# Fitting a minibinder to a helical face of Rnk

The surface we are looking at belongs to transcription elongation factor Rnk, from Sphaerotilaceae. A helix bearing aromatic, aliphatic and polar side chains runs through it, bordered by a second helix, a strand and several loops. Our 73-residue minibinder covers this patch with its first two helices and the loop between them.

Target sequence: MNTLVHERQLGWLDHVRLFNLVSVPRPGTRMSEALAGHARDMLDLAEVVDPKTLPADVVTMRSRVVLSRGGERLELTLCYPDDLTDGVGRISVFSPLGMALLGARVGDSIGWRGPAGEEHTARIEALPYQPEAAGDFSR

Starting binder: SREDRVLRRIELAFDAFREMLANGEGPEAVESFVALVEYLADKVSRPRLEALLERLAAESPEARAAVERYRRR

This is the structural model for those sequences.
């Protein structure tokens, strides 16, 4: 049994926004059925909480995350699709890496598959910015 | 117990609804709440769902409008 699935926490704003993106038809929405299904399964299993109660080491939407793999460090911001138009150091939550990051905690090792099916792993080293810890509860 | 969990999920969605309204996101708040209730509605008995929705609708005119939006679908 994978305890990370049972312990993954999401604030109620992130949860309702992501659920709406995967479930409500929108002009310009570019989400495949497979991706939407995977995301909905993750959202169904998440523990939904008051954002003010989230531990400061949980990756949330718009968090800035430091990852390490093989001695290299990578700093990314976890984004909603609308936020990707700026492009700088941003990853979509609706990507293999993004979905692996959401709800994980500092110290966790996460895994995802690359575009060619190759396996990747990384450790979450730090969370320099979490909107909830900074008091940034608005969009 | 399963129905309790579903009803709790609707209550949490309503907390998000309130916060989105406070942030000036009224249309998105209604759309998101209605979508979630529609998804969960067949996982809970009608009497229990309606009792919760009436309790939530009583909190404000905005909440009543959102509940009525759900009912029209």
């Amino acid at each position: 049994m994978n305890t990370l699935v049972h312990e993954r926490q999401l604030g109620w704003l992130d949860h309702v926004r992501l659920f709406n993106l995967v479930s409500v038809p929108r002009p310009g929405t570019r989400m495949s059925e497979a991706l939407a299904g995977h995301a909905r399964d993750m959202l169904d299993l998440a523990e939904v909480v008051d954002p003010k109660t989230l531990p400061a080491d949980v990756v949330t939407m718009r968090s800035r995350v430091v990852l390490s793999r093989g001695g290299e460090r990578l700093e990314l911001t976890l984004c909603y699709p609308d936020d990707l138009t700026d492009g700088v150091g941003r990853i979509s939550v609706f990507s293999p890496l993004g979905m692996a990051l959401l709800g994980a905690r500092v110290g966790d090792s996460i895994g995802w598959r690359g575009p060619a099916g190759e396996e990747h792993t990384a450790r979450i080293e730090a969370l320099p910015y979490q909107p909830e810890a900074a008091g940034d509860f608005s969009r | 117990s399963r129905e309790d969990r579903v009803l709790r999920r609707i209550e949490l969605a309503f907390d998000a609804f309130r916060e989105m309204l406070a942030n000036g996101e009224g249309p998105e708040a209604v759309e998101s709440f209605v979508a979630l209730v529609e998804y969960l509605a067949d996982k809970v008995s009608r009497p229990r769902l309606e009792a919760l929705l009436e309790r939530l609708a009583a909190e404000s005119p905005e909440a009543r409008a959102a509940v009525e939006r759900y009912r029209r679908r």

Every structure and binding effect here, however believable, is computed rather than measured. Each variant makes one swap in the current lead, the best design so far, and is compared with it.

## 1. Y39N

We begin with Y39N, in the binder's second helix, and it ranks far lower. Tyr39 lies against target Phe19 and hydrogen-bonds to target Asp44. With asparagine, the binder cannot be placed reliably. The short amide probably cannot replace either the ring's surface or the hydroxyl's reach.

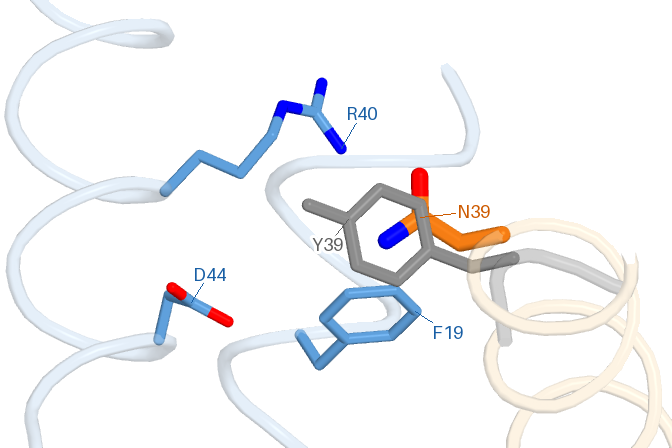
Y39N near target Phe19, Arg40 and Asp44, with the old side chain gray, the new one orange and target residues blue. In every panel, a dashed line is a polar contact in that particular model; the text counts only contacts that most of the models share.

## 2. E19K

With E19K, in the first helix, predicted affinity falls. Glutamate hydrogen-bonds to target Trp12 and touches target Leu13, whereas lysine only leans on Trp12. Lysine cannot accept a hydrogen bond from the indole, which may contribute, though binder Arg9 also rearranges its contacts.

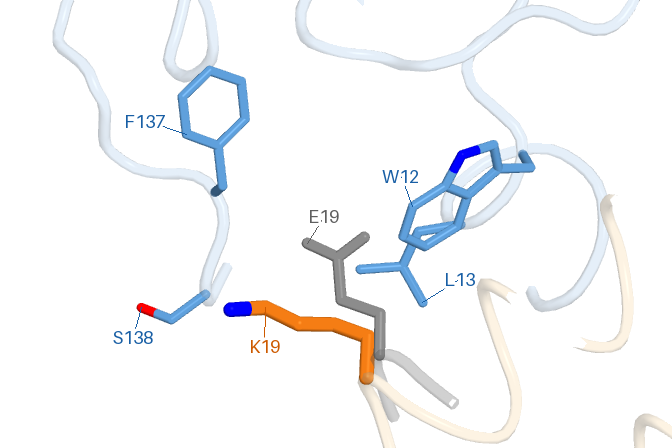
E19K beside target Trp12 and Leu13.

## 3. E25P

E25P, in the binder's connecting loop, ranks far lower. Glu25 forms a salt bridge with target Arg17, and the proline variant has no dependable binding arrangement. Proline both removes the charge and constrains the backbone, so either could be responsible.

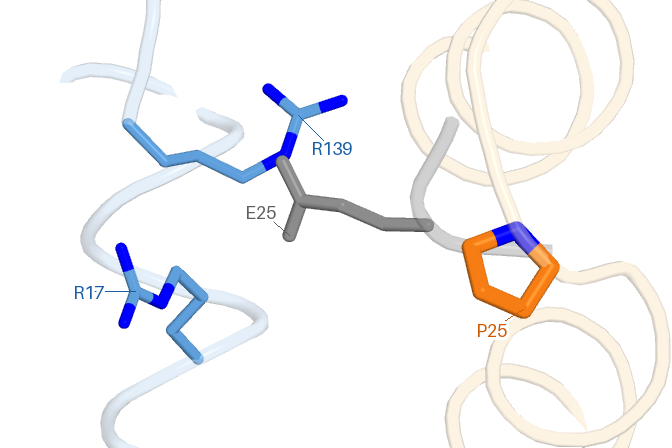
E25P near target Arg17 and Arg139.

## 4. Y39K

Predicted affinity falls steeply with Y39K. Lysine could in principle pair with target Asp44, tyrosine's hydrogen-bond partner, yet no convincing complex emerges. A flexible, charged chain seems a poor substitute for a ring against target Phe19.

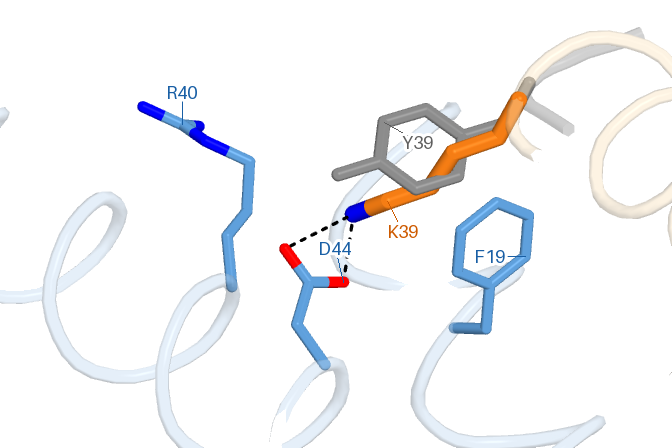
Y39K with target Phe19, Arg40 and Asp44.

## 5. E25L

Back in the loop, E25L ranks far lower. Leucine cannot form the salt bridge to target Arg17, and the binder's placement becomes uncertain. Since leucine lacks proline's backbone restriction, the missing carboxylate is the simplest explanation for both results.

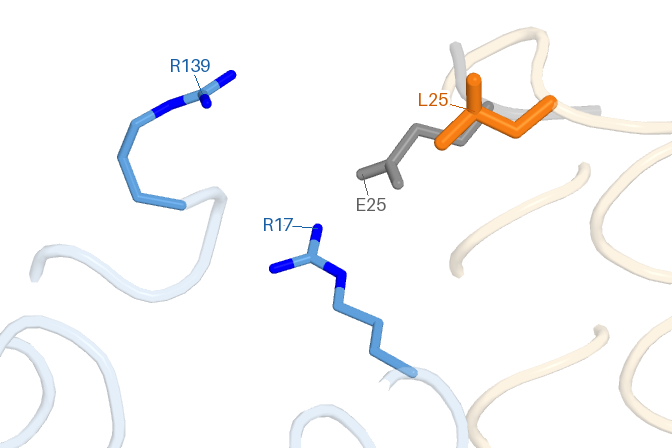
E25L near target Arg17 and Arg139.

## 6. N23L

N23L, at the end of the first helix, ranks higher and becomes the current lead. Asparagine and leucine both rest against target Ser138. A nonpolar side chain may be easier to shield from water here, but the unchanged contacts do not explain the gain.

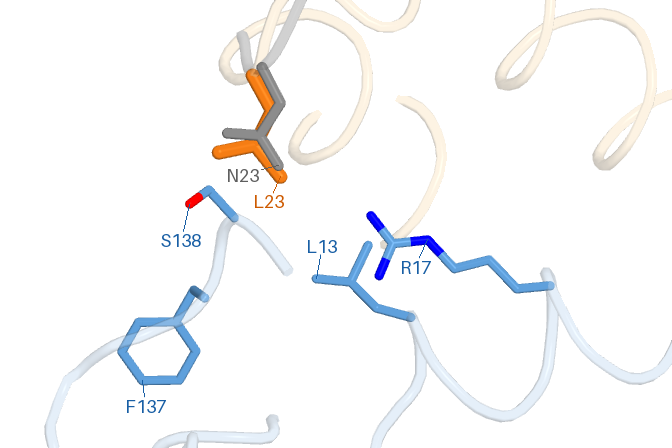
N23L among target Leu13, Arg17, Phe137 and Ser138.

## 7. A35F

With A35F, in the second helix, predicted affinity falls. Alanine only grazes target Phe19 and Asn20, while phenylalanine reaches target Val24. Meanwhile, binder Arg9 gains a salt bridge to target Asp44 but loses its hold on target Val48 and the backbone of Asp44 and Ala46. The bulky ring may shift how the binder sits.

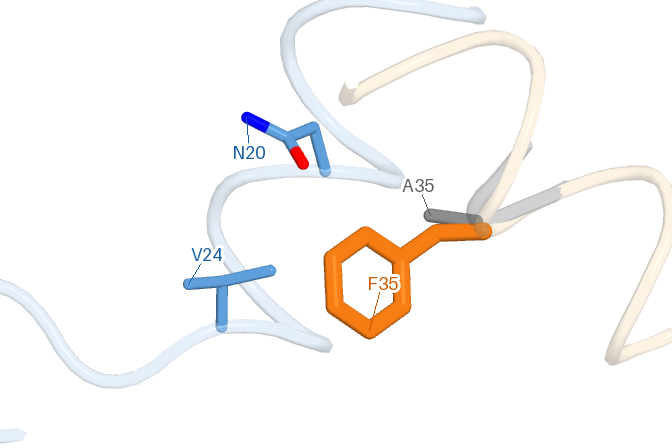
A35F beside target Asn20 and Val24.

## 8. R9L

R9L, in the first helix, ranks far lower. Arg9 hydrogen-bonds to the target backbone at Leu43, Asp44 and Ala46, and touches target Val48. The leucine variant yields no trustworthy complex, plausibly because its side chain has no donors to offer those backbone carbonyls.

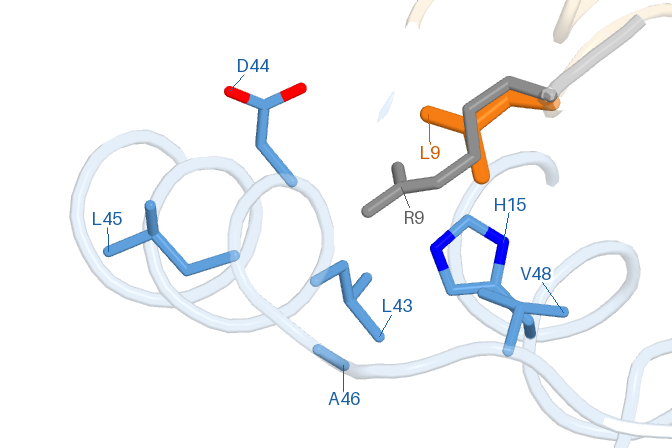
R9L with target His15, Leu43, Asp44, Ala46 and Val48.

## 9. M20V

Farther along that helix, M20V makes predicted affinity fall sharply. Met20 meets target Leu13; with valine, the binding mode is unresolved. Valine is hydrophobic too, but its shorter, beta-branched shape may lack the reach and suit the helix less well.

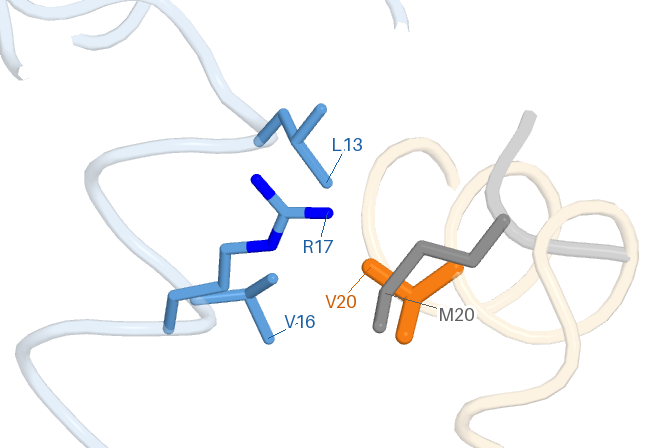
M20V near target Leu13, Val16 and Arg17.

## 10. A16G

A16G, also in the first helix, ranks far lower. The alanine nestles among target Trp12, Leu13 and Val16, and glycine leaves the docking uncertain. Removing one methyl group probably opens a hydrophobic gap while also loosening the helix.

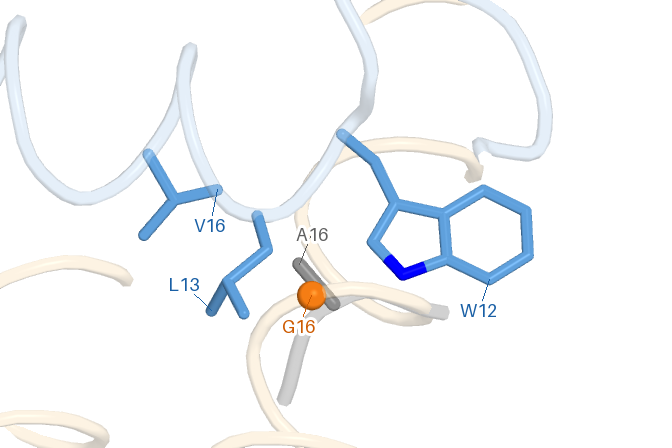
A16G among target Trp12, Leu13 and Val16.

## 11. Y39I

Y39I brings a large fall in predicted affinity. In the current lead, tyrosine contacts target Phe19, Arg40 and Asp44, hydrogen-bonding to the last. Isoleucine gives no reliable fit. With polar, charged and aliphatic replacements all faring badly, the site appears to favor tyrosine's combination of ring and hydroxyl.

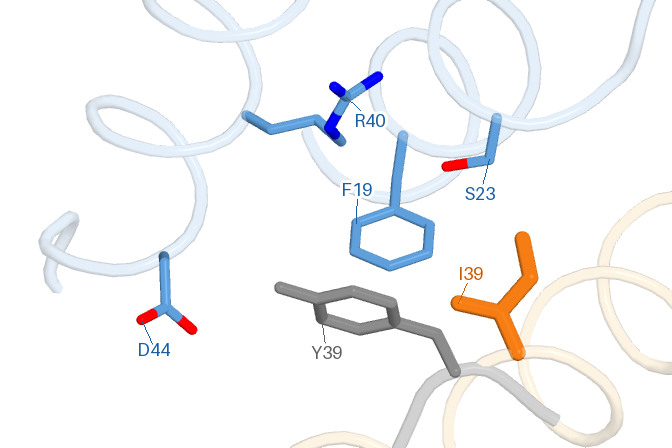
Y39I with target Phe19, Ser23, Arg40 and Asp44.

## 12. L56K

L56K, in the third helix, ranks far higher and joins N23L in the current lead. Neither side chain makes lasting contact with Rnk. Elsewhere, binder Arg5 gains a salt bridge to target Glu7 and a hydrogen bond to the backbone of target Leu45. Binder Glu31 adds a hydrogen bond to target Asn20, while binder Ala16 loses touch with target Leu13. The benefit looks indirect, perhaps a change in how the helices settle, but the contacts do not establish its cause.

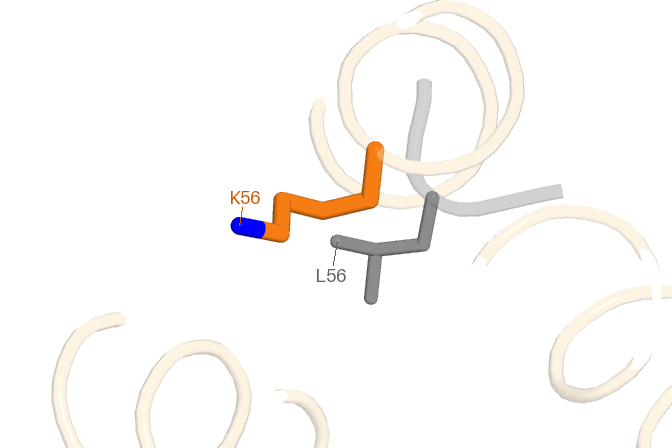
L56K, with no target residue near enough to draw.

## 13. A22R

Predicted affinity rises with A22R, in the first helix, and we carry it forward. Alanine has no stable target partner, whereas arginine hydrogen-bonds to the backbone of target Phe137. Its length probably brings a donor within reach of that loop. Binder Met20 and Leu23 also gain contacts with target Leu13 and Arg139, respectively.

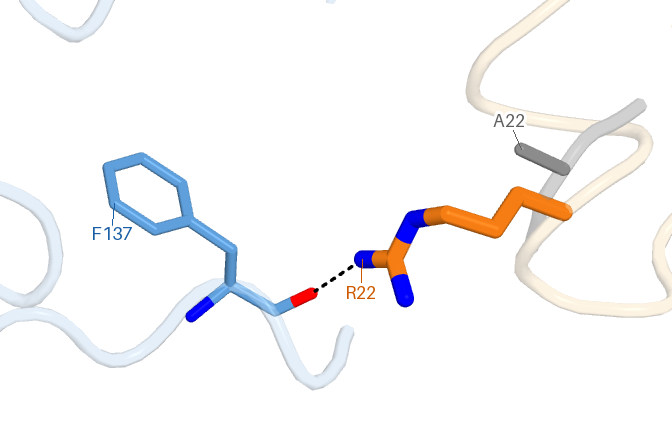
A22R beside target Phe137.

## 14. R5M

R5M, early in the first helix, leaves the ranking about level, so arginine stays. Methionine gives up the salt bridge to target Glu7 and hydrogen bonds to the target backbone at Asp44, Leu45 and Ala46, with nothing steady in return. Perhaps water serves those groups about as well. This also cautions us against crediting Arg5 for the L56K gain.

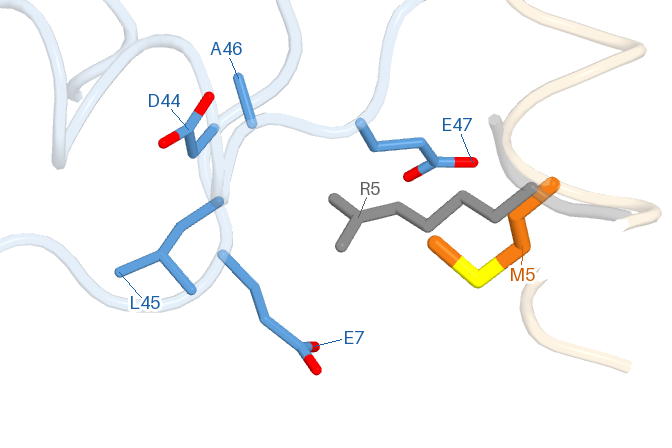
R5M near target Glu7, Asp44, Leu45 and Ala46.

## 15. S32T

S32T, in the second helix, ranks lower. Threonine keeps serine's contact and hydrogen bond with target Asn20 and adds a contact with target Val16. However, binder Glu31 loses its interactions with target Asn20 and Arg26. The extra methyl may disturb this neighboring polar network.

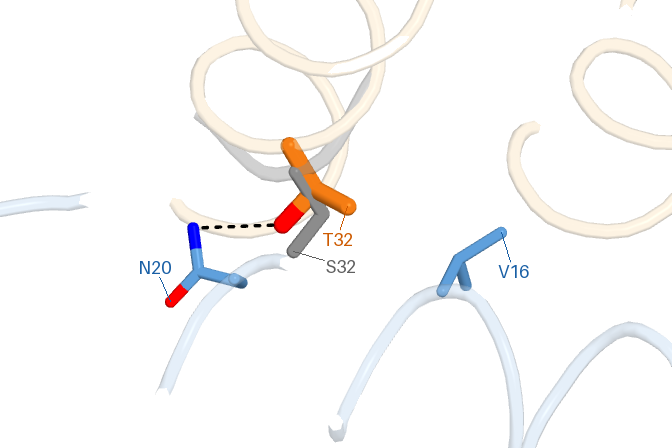
S32T beside target Val16 and Asn20.

## 16. L36A

One turn along, L36A makes predicted affinity fall a long way. Leucine sits against target His15, Val16 and Phe19, while alanine merely brushes Phe19, probably leaving a hollow in the interface. Binder Arg5 also loses its bonds to the target backbone, and a new salt bridge from binder Arg9 to target Asp44 does not compensate.

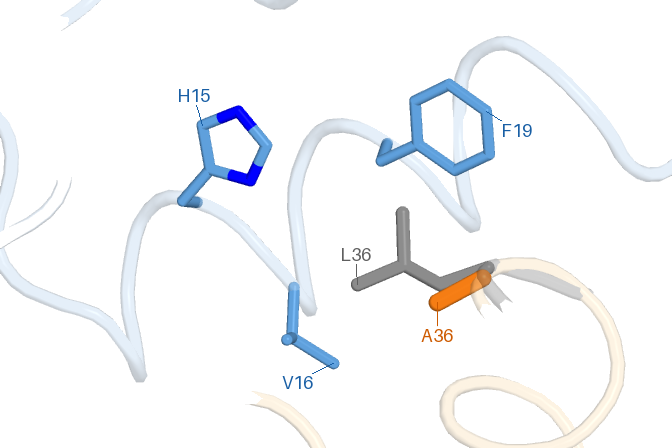
L36A among target His15, Val16 and Phe19.

## 17. L12F

With L12F, in the first helix, predicted affinity is essentially unchanged, and we keep leucine. Both side chains touch target Trp12 and Val48, and phenylalanine adds target Val49. The site seems to accommodate a larger hydrophobic group without rewarding it.

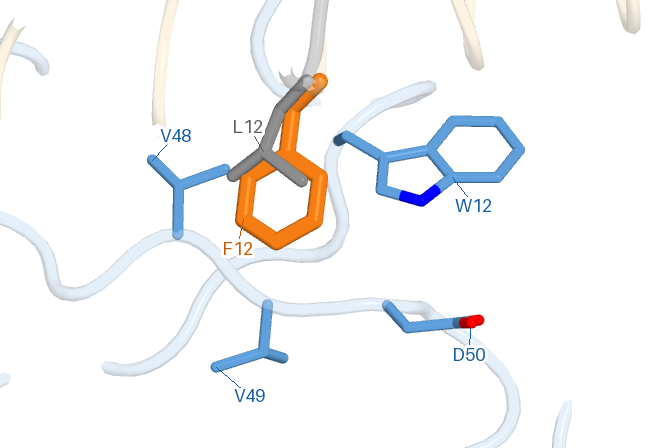
L12F with target Trp12, Val48 and Val49.

## 18. E19M

E19M ranks far lower. In the current lead, binder Glu19 touches target Trp12 without its earlier hydrogen bond, and methionine keeps that contact. However, binder Arg22 loses its bond to the backbone of target Phe137. Glutamate may help orient that arginine, although E19K ranks lower in a design without Arg22, so this can be only part of its role.

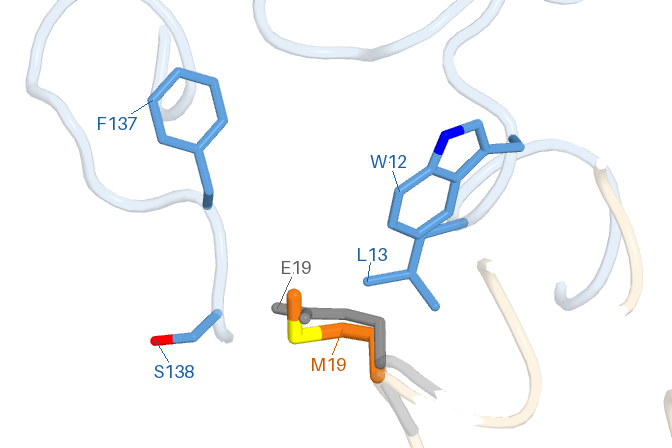
E19M near target Trp12, Leu13, Phe137 and Ser138.

## What the predictions favor

The best design overall carries A22R, N23L and L56K, and ranks far higher than the start.

Final sequence: SREDRVLRRIELAFDAFREMLRLGEGPEAVESFVALVEYLADKVSRPRLEALLERKAAESPEARAAVERYRRR

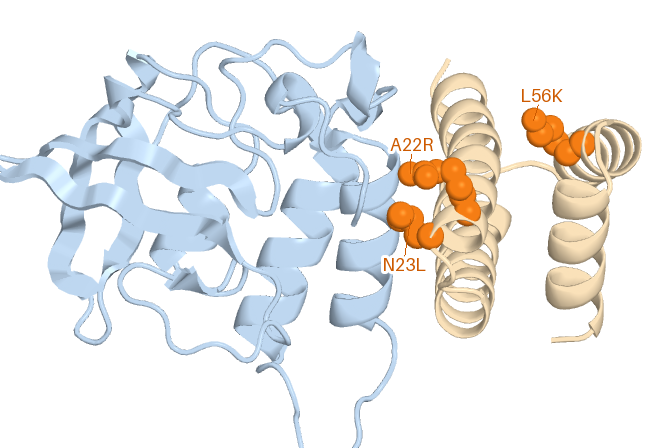
The final complex, with the target pale blue, the binder pale orange and the A22R, N23L and L56K side chains as orange spheres.

The predictions favor a closely fitted nonpolar center: the binder's small Ala16 against target Trp12 and Val16, long Met20 against target Leu13, and bulky Leu36 and aromatic Tyr39 against target Phe19. Binder position 12 accepts leucine or phenylalanine.

Around that center, they favor specific polar partners. Binder Arg9 and Arg22 donate hydrogen bonds to the target backbone, the Tyr39 hydroxyl meets target Asp44, and binder Glu25 pairs with target Arg17. The binder also fares best with glutamate at 19, serine at 32, leucine at 23 and, away from the interface, lysine at 56, while Arg5 appears replaceable.

They argue against shrinking the central side chains, removing the charges at binder positions 9, 19 and 25, or adding bulk at 32 and 35, where a new contact comes with the loss of others.